# Reading swaps in a minibinder against SdhE

The target is FAD assembly factor SdhE from Paracoccaceae: MDSVFATGVAAAAPEASDRLKRLRLRCWRRGTREMDLILGPYADGPLGELDPDALDEFERLIEAEDQDLYRWVSAQAAPPPDLAPAVLRIRAHLGVG

The starting binder has 82 residues: NESFSSEDEAYRAALKLIEEYLAERKKLVKKAEKSKGKKDKKEQLKISIRLLKILILRLAKQILKSNPASYRYIKRILKQLL

A model of the two together, with the target as the first chain:
């Protein structure tokens, strides 16, 4: 009767849920309307399904300035190689290639 | 984030941004048409063109969600242009 409430949910879900909440806020409140419109829907959908390494990669990606992020997502510039997989996932979600 | 003190000013700023995206998209379409024989460059331009279409449509939906008549009108115009 007792352990269902305490086991998997309490140990993992609060911290993972808090991280995702913080990331979603950072995505919707970038400060440029175009990056809000790109990253916000991504954060509301695919972001919660990323494995831990991909999520870490995304978190590093969004530390970049909006101008750089836009250039990478729009293919106007190449992203750093270690961040390219994160950029390609965003493009795939957008359906832009 | 506080350059606009009213919904009307935010609405007009968003429409101006839509116009800027449309003009940039048109410029990229022309550039892509002139890029015959440069497949990599043409493909890169197409990604930007597709992204601008998505941004234009998302922005229009966002700024006009509480104004259905205006949204229908703008959406119809955008379908002609995109």
């Amino acid at each position: 009767m007792d352990s269902v409430f305490a086991t998997g949910v309490a140990a993992a879900a609060p911290e993972a849920s808090d991280r995702l909440k913080r990331l979603r806020l950072r995505c919707w409140r970038r400060g440029t309307r175009e990056m809000d419109l790109i990253l916000g829907p991504y954060a509301d959908g695919p972001l919660g399904e990323l494995d831990p390494d991909a999520l870490d990669e995304f978190e590093r990606l969004i530390e970049a300035e909006d101008q750089d992020l836009y250039r990478w997502v729009s293919a106007q510039a190449a992203p750093p190689p270690d961040l390219a997989p994160a950029v390609l996932r965003i493009r795939a979600h957008l359906g832009v290639g | 984030n506080e350059s606009f003190s009213s919904e009307d000013e935010a609405y007009r700023a968003a429409l101006k941004l839509i116009e800027e995206y449309l003009a940039e998209r048109k410029k990229l379409v022309k550039k892509a048409e002139k890029s015959k024989g440069k497949k990599d460059k043409k493909e890169q331009l197409k990604i930007s063109i597709r992204l601008l279409k998505i941004l234009i449509l998302r922005l229009a939906k966002q700024i006009l969600k509480s104004n259905p008549a205006s949204y229908r009108y703008i959406k119809r115009i955008l379908k002609q242009l995109l």

The binder's second helix lies across a largely nonpolar target patch that includes Leu37, Ile38, Tyr70, Val73, Leu94 and Val96. Its first helix reaches the target's Arg33 and Glu34. All structures and binding effects here are computed, not measured in a lab.

Swapped residues always belong to the binder, and the residues they touch to the target. Each mutant is built on and compared with the baseline, the best design up to that point.

## Leu51 to Glu

Leu51 nestles among target Ile38, Tyr70, Val73, Ser74 and Leu94. Predicted effect on affinity: strongly detrimental. No reliable complex emerges, probably because burying a carboxylate in this greasy pocket is costly.

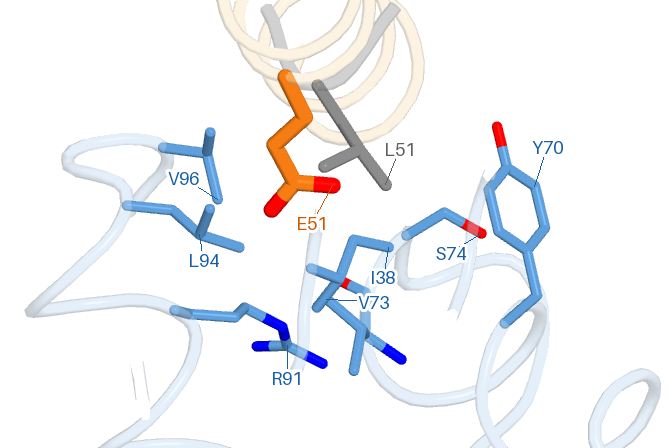
Leu51 to Glu on the baseline pose near Ile38, Tyr70 and Val73, with the old side chain gray, the new one orange and target residues blue. Only one of the repeated predictions is pictured each time, with dashes for its possible hydrogen bonds; the text follows the consensus of the predictions, so the two can differ.

## Leu59 to Ile

Leu59 only grazes target Arg33 and Leu37. This swap is predicted to be very detrimental to binding. Ile59 leans on Arg33, while the binder's Leu17 loses that contact. Branching near the backbone may disturb how the two helices share the arginine.

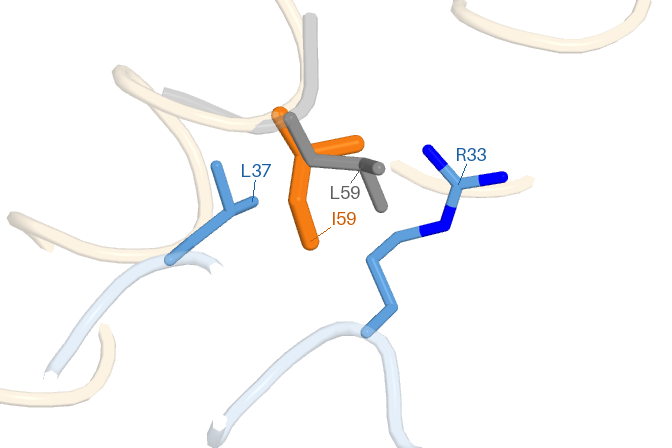
Leu59 to Ile beside target Arg33 and Leu37.

## Leu51 to Ser

Back to the leucine in the target's Ile38, Tyr70 and Val73 pocket. Carrying serine, the binder is greatly impaired in predicted binding and finds no dependable pose. Serine is uncharged, so the pocket seems to need nonpolar bulk as well as neutrality.

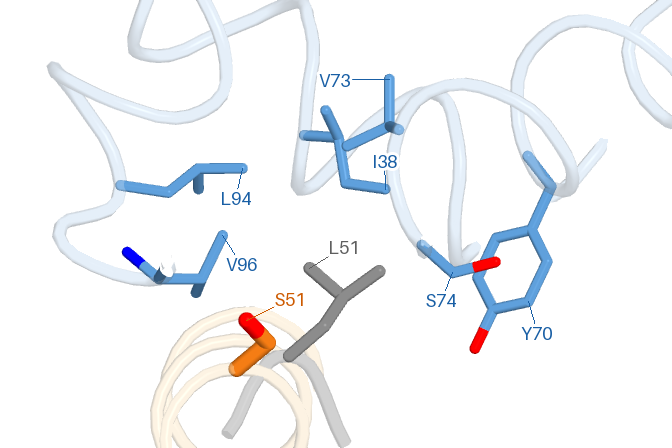
Leu51 to Ser on the baseline pose, near target Ile38, Tyr70 and Val73.

## Arg50 to Val

Arg50 rests on target Val96 and hydrogen-bonds to its backbone. On a quick pass, the swap seems to hurt predicted binding badly. The placement becomes uncertain, plausibly because valine has neither the reach nor a side-chain donor to hold that loop.

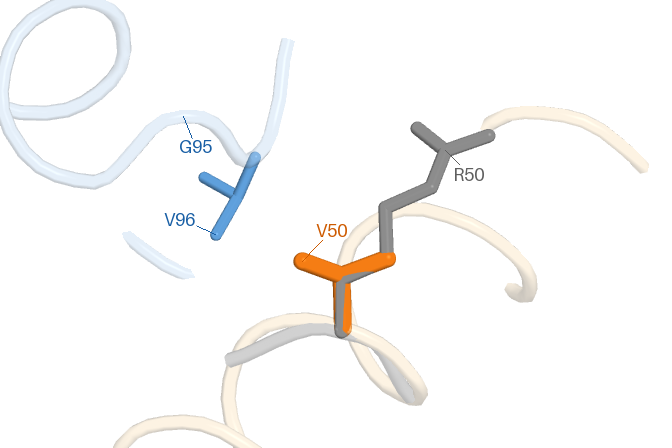
Arg50 to Val on the baseline pose, beside target Gly95 and Val96.

## Tyr71 to Arg

Tyr71, on the binder's third helix, has no lasting target contact. Predicted effect on affinity: beneficial. Arg71 has none either, so contacts don't explain the gain. This mutant becomes the baseline.

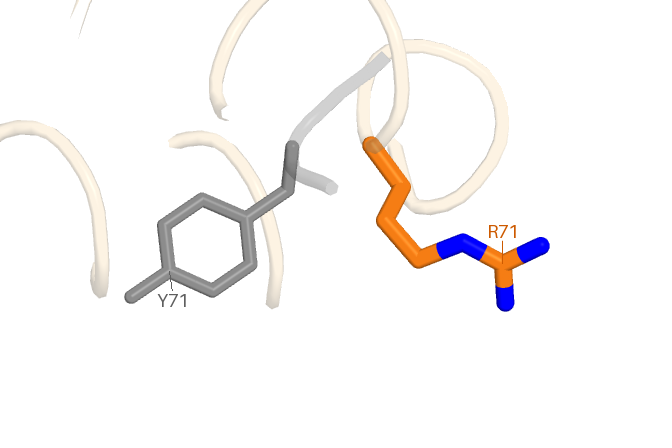
Tyr71 to Arg, with no target residue close enough to draw.

## Ser35 to Asn

Ser35, on the first helix, makes no steady contact with the target. The swap is predicted to be roughly neutral for binding. Asn35 also stays clear, as you might expect of a polar exchange outside the interface. The baseline keeps serine.

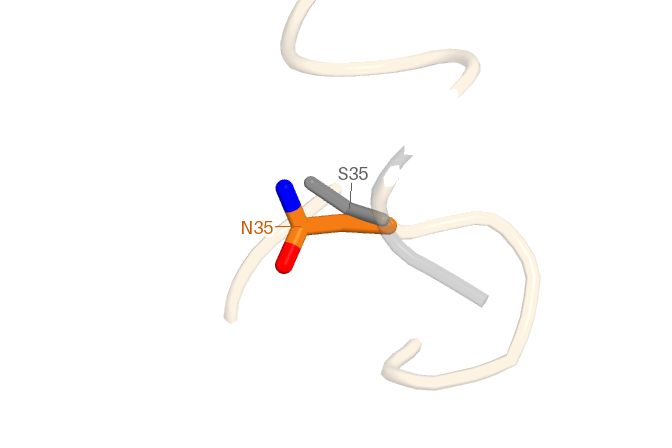
Ser35 to Asn, with no target residue in drawing range.

## Ala14 to Met, Leu52 to Ala, Leu55 to His, Leu59 to Tyr

Ala14 brushes target Arg33, Leu52 brushes Tyr70, Leu55 covers Glu34, Leu37 and Ile38, and Leu59 meets Arg33. With these swaps, the binder is severely impaired in predicted binding. No credible pose remains. Polar histidine against Leu37 and Ile38 is one suspect, but the four effects can't be separated.

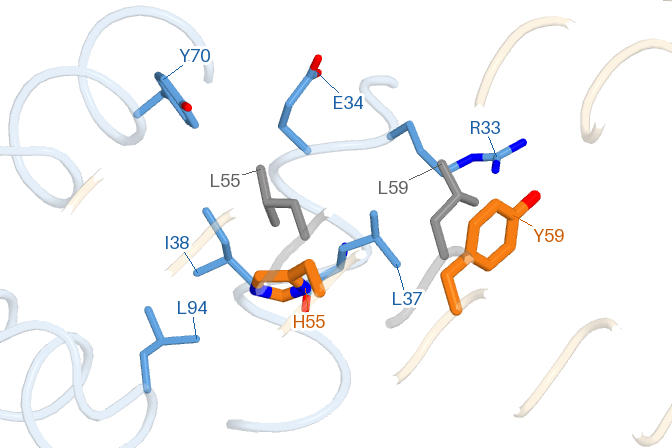
Leu55 to His and Leu59 to Tyr on the baseline pose, near target Arg33, Leu37 and Ile38.

## Ser48 to Asn, Leu52 to Lys, Ile54 to Leu, Leu55 to Val

Ser48 hydrogen-bonds to the target's Ser74 backbone. Leu52 skims Tyr70, Ile54 skims Leu94 and Val96, and Leu55 sits on Glu34, Leu37 and Ile38. The set seems to hurt predicted binding a great deal.

The binder shifts. Leu54 meets Leu94, Val55 keeps Leu37 and Ile38, and Lys52 forms a salt bridge with Glu34. However, Asn48 loses the backbone bond, and the binder's Tyr21 loses its hydrogen bond to Glu34. The new charge pair apparently can't compensate.

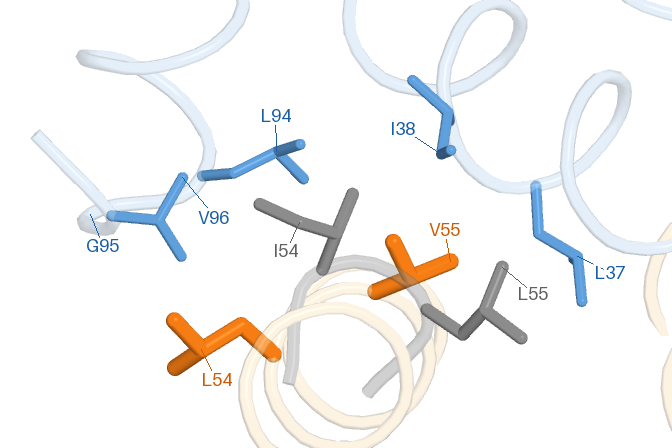
Leu55 to Val and Ile54 to Leu near target Leu37, Ile38 and Leu94, with the old binder laid onto the new pose.

## Leu17 to Arg, Leu51 to Lys, Leu52 to Arg, Leu55 to Gly

Leu17 lies against target Arg33, Leu51 fills the pocket, Leu52 grazes Tyr70, and Leu55 covers Glu34, Leu37 and Ile38. Predicted effect on affinity: strongly detrimental. There is no trustworthy pose, likely because three charges and a glycine strip away much of the nonpolar face.

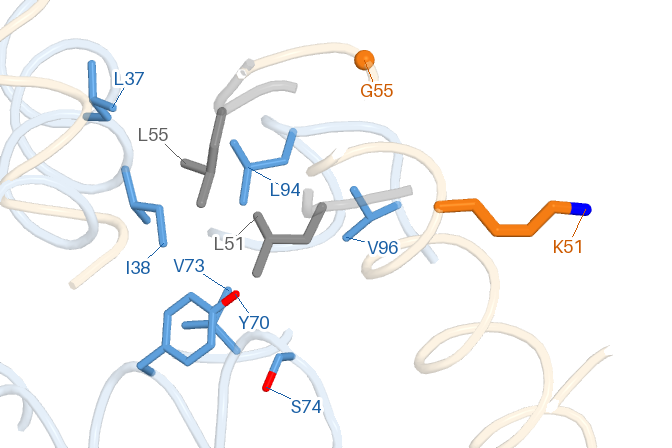
Leu51 to Lys and Leu55 to Gly on the baseline pose, near target Leu37, Ile38 and Tyr70.

## Ala14 to Tyr, Tyr21 to Gly, Arg50 to Val, Leu55 to Trp

Ala14 skims target Arg33, Tyr21 hydrogen-bonds to Glu34, Arg50 holds Val96, and Leu55 covers Glu34, Leu37 and Ile38. Together the swaps are predicted to be highly detrimental to binding.

The binder docks differently, with Val50 on Leu94 and Val96, Trp55 on Arg33 and Leu37, and Tyr14 and Gly21 out of steady contact. Losing two hydrogen bonds may contribute.

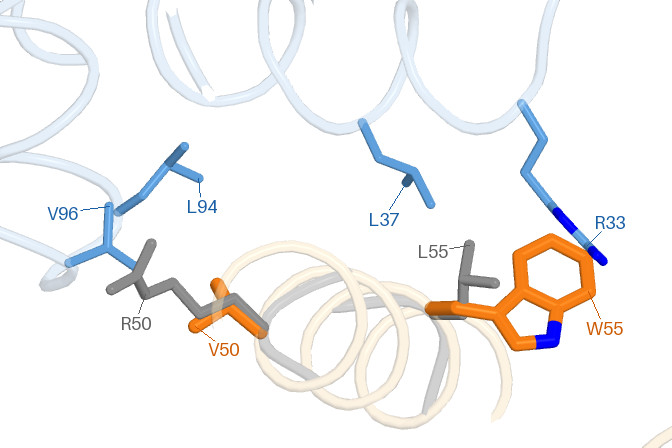
Leu55 to Trp and Arg50 to Val near target Arg33, Leu37 and Val96, with the old binder laid onto the new pose.

## Ile47 to Val

Ile47 touches target Ser74, Ala75 and Val96. Carrying valine, the binder is much impaired in predicted binding. Val47 keeps all three partners, and the binder's Leu51 and Ile54 settle against Leu94, but Arg50 loses its bond to the Val96 backbone. A subtle repacking may be responsible.

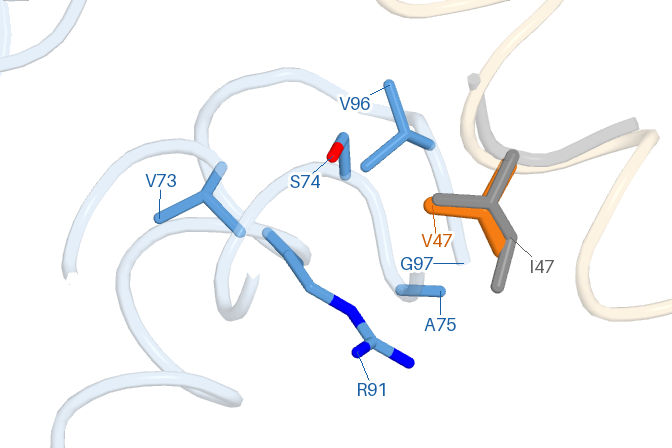
Ile47 to Val beside target Ser74, Ala75 and Val96.

## Leu55 to Trp

Leu55 fits against target Glu34, Leu37 and Ile38. Tryptophan alone seems to hurt predicted binding severely. No convincing complex forms, suggesting the indole is too large for this spot.

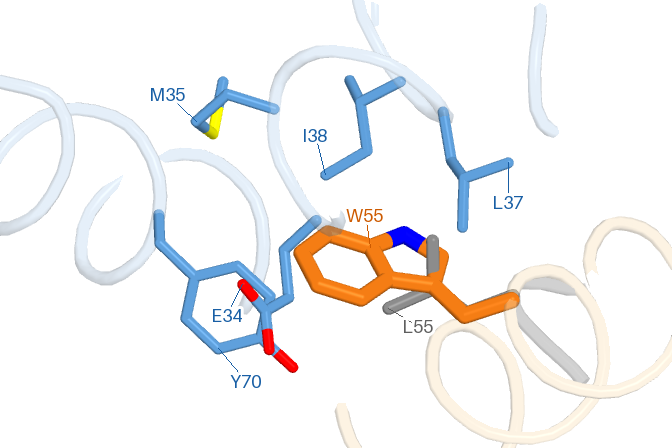
Leu55 to Trp on the baseline pose, near target Glu34, Leu37 and Ile38.

## Leu17 to Trp, Tyr21 to Asn, Gln44 to Asp, Ile47 to Leu

Leu17 contacts target Arg33, Tyr21 bonds to Glu34, Gln44 rests on Ala75, and Ile47 meets Ser74, Ala75 and Val96. Predicted effect on affinity: very detrimental. The pose is unresolved, perhaps because both helices' footholds change at once.

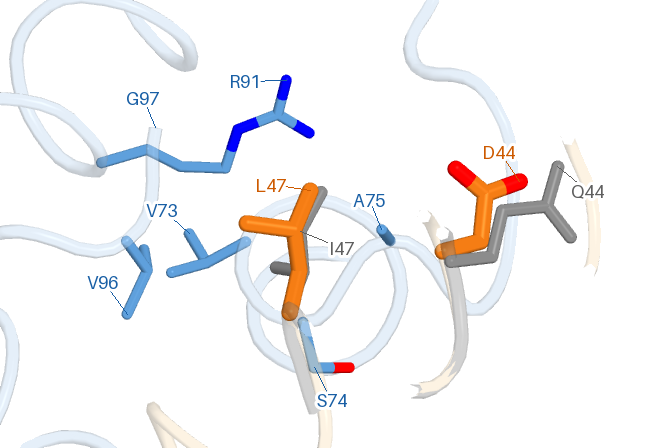
Ile47 to Leu and Gln44 to Asp near target Ser74, Ala75 and Val96.

## Tyr21 to Met, Ser48 to Thr, Arg50 to Asn, Leu51 to Ile

Tyr21, Ser48 and Arg50 hydrogen-bond to target Glu34, Ser74 and Val96 respectively, while Leu51 fills the pocket. This set is predicted to be detrimental to binding, though less drastically.

Thr48 preserves its bond, but Met21 leaves Glu34 and Asn50 touches Val96 without bonding. Ile51 keeps Val73 and Ser74 and trades Ile38 and Tyr70 for Val96. Elsewhere on the binder, Ile54 gains Leu94 and Ile47 loses Val96. The missing bonds and poorer pocket filling probably add up.

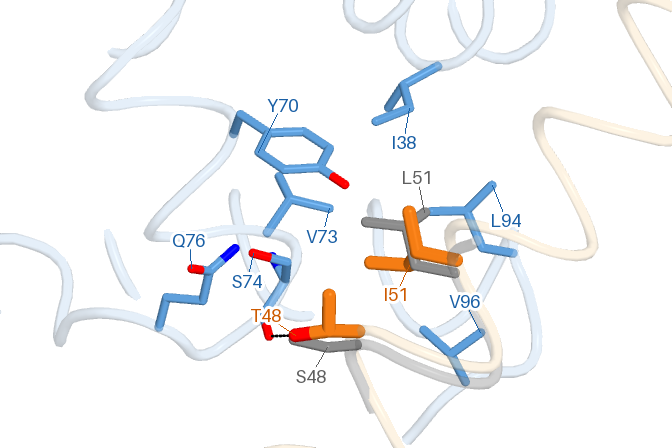
Leu51 to Ile and Ser48 to Thr near target Tyr70, Val73 and Ser74.

## Leu17 to Thr, Tyr21 to Glu, Arg50 to Ala, Arg58 to Met

Leu17 meets target Arg33, Tyr21 bonds to Glu34, Arg50 bonds to the Val96 backbone, and Arg58 bonds to the Leu37 backbone while resting on Pro41. So altered, the binder is heavily impaired in predicted binding and can't be placed reliably. Three hydrogen-bonding side chains are replaced, and Glu21 could repel Glu34.

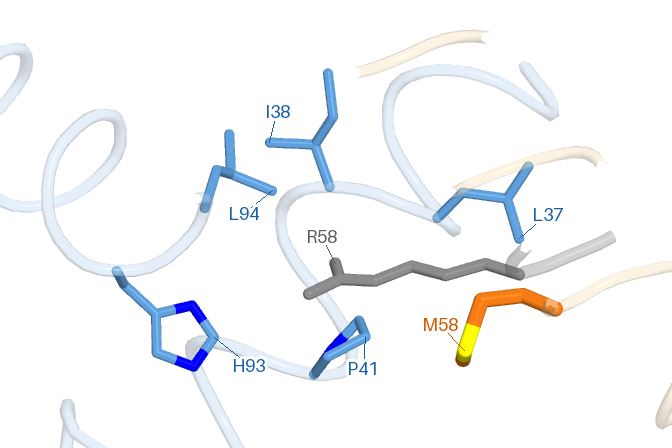
Arg58 to Met on the baseline pose, near target Leu37 and Pro41.

## Ala14 to Gly, Ile47 to Val, Ile54 to Val, Leu55 to Val

Ala14 brushes target Arg33, Ile47 meets Ser74, Ala75 and Val96, Ile54 skims Leu94 and Val96, and Leu55 covers Glu34, Leu37 and Ile38. The combination seems to help predicted binding, and all four swaps enter the baseline.

Gly14 drops out of contact, Val47 and Val54 keep their partners, and Val55 retains Glu34 and Ile38. The binder's Gln62 regains a hydrogen bond to Arg33 seen in the starting design. Trimming several side chains together may let the helices seat better. No single swap earns the credit: Val47 fared badly alone, as did Val55 in different company.

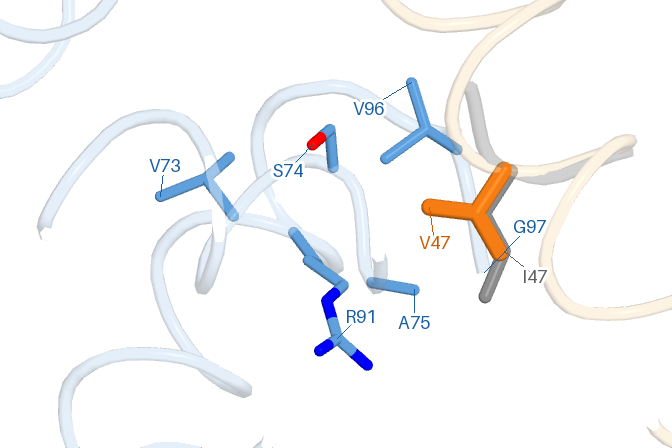
Ile47 to Val near target Ser74, Ala75 and Val96.

## Leu17 to Phe

Leu17 lies along target Arg33. Predicted effect on affinity: strongly detrimental. Phe17 keeps that contact, but the binder's Gln62 loses its bond to Arg33, possibly because the ring nudges the arginine away.

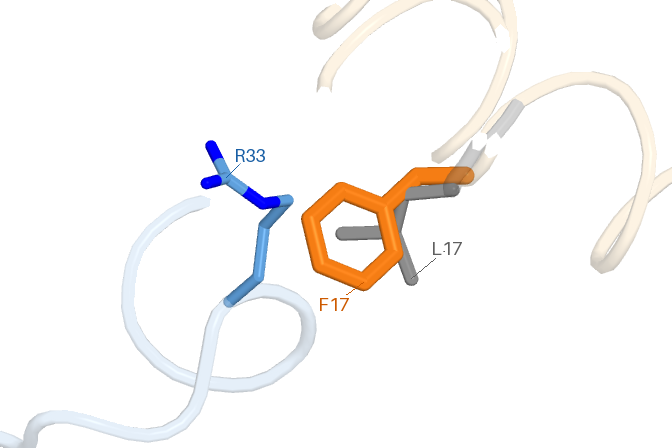
Leu17 to Phe beside target Arg33.

## Glu20 to Lys

Glu20 has no persistent target contact. Reversing its charge is predicted to be about neutral for binding. Lys20 finds no partner either, which probably explains the indifference. The baseline keeps glutamate.

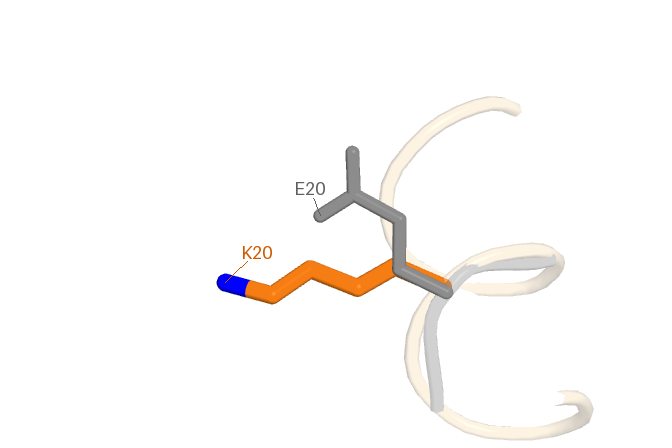
Glu20 to Lys, with no target residue near enough to show.

## Tyr21 to Arg, Gln44 to Arg, Ser48 to Met, Arg58 to Tyr

Tyr21 bonds to target Glu34, Gln44 grazes Ser74 and Ala75, and Ser48 and Arg58 bond to the backbones of Ser74 and Leu37. Carrying these swaps, the binder is greatly impaired in predicted binding. No firm pose emerges. Arg21 could in principle pair with Glu34, but replacing both backbone-bonding residues may outweigh that.

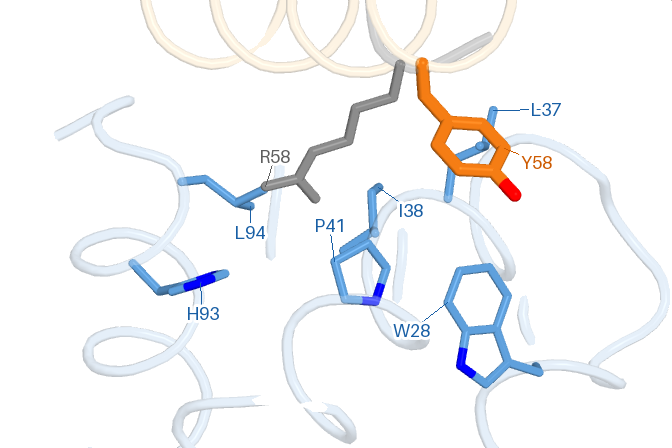
Arg58 to Tyr on the baseline pose, near target Leu37, Ile38 and Pro41.

## What SdhE wants from a binder

The best design carries Ala14 to Gly, Ile47 to Val, Ile54 to Val, Leu55 to Val and Tyr71 to Arg. It is predicted to bind far better than the start, with a confidently modelled interface.

Its sequence is: NESFSSEDEAYRAGLKLIEEYLAERKKLVKKAEKSKGKKDKKEQLKVSIRLLKVVILRLAKQILKSNPASRRYIKRILKQLL

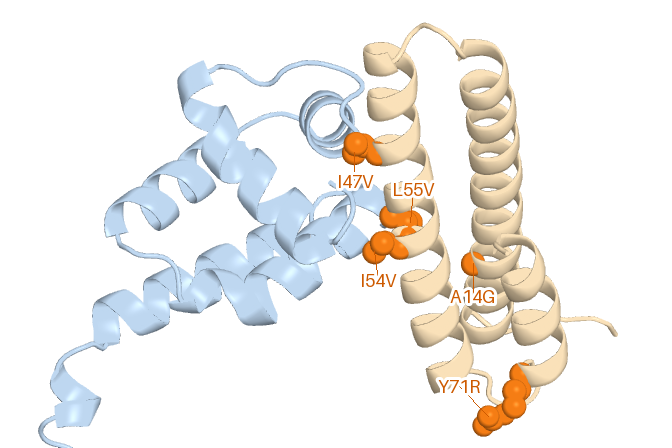
The final complex, with the target pale blue, the binder pale orange and side chains changed from the start as orange spheres.

The predictions favor a compact aliphatic core on the binder's second helix: leucine at 51 for the target's Ile38, Tyr70 and Val73 pocket, flanked by valines at 47, 54 and 55, which helped as a set with Gly14. They also favor keeping leucine at 17 and 59, near target Arg33 and Leu37.

Around that core, the favored design uses Ser48, Arg50 and Arg58 to hydrogen-bond to the target backbone at Ser74, Val96 and Leu37, while Tyr21 bonds to Glu34 and Gln62 to Arg33. Of these five, only Arg50 was swapped alone. Outside the interface, arginine is favored at 71 for reasons the contacts don't show.

The predictions argue against polar or charged residues at 51, bulky rings at 17 or 55, and gaining new contacts at the expense of those hydrogen bonds.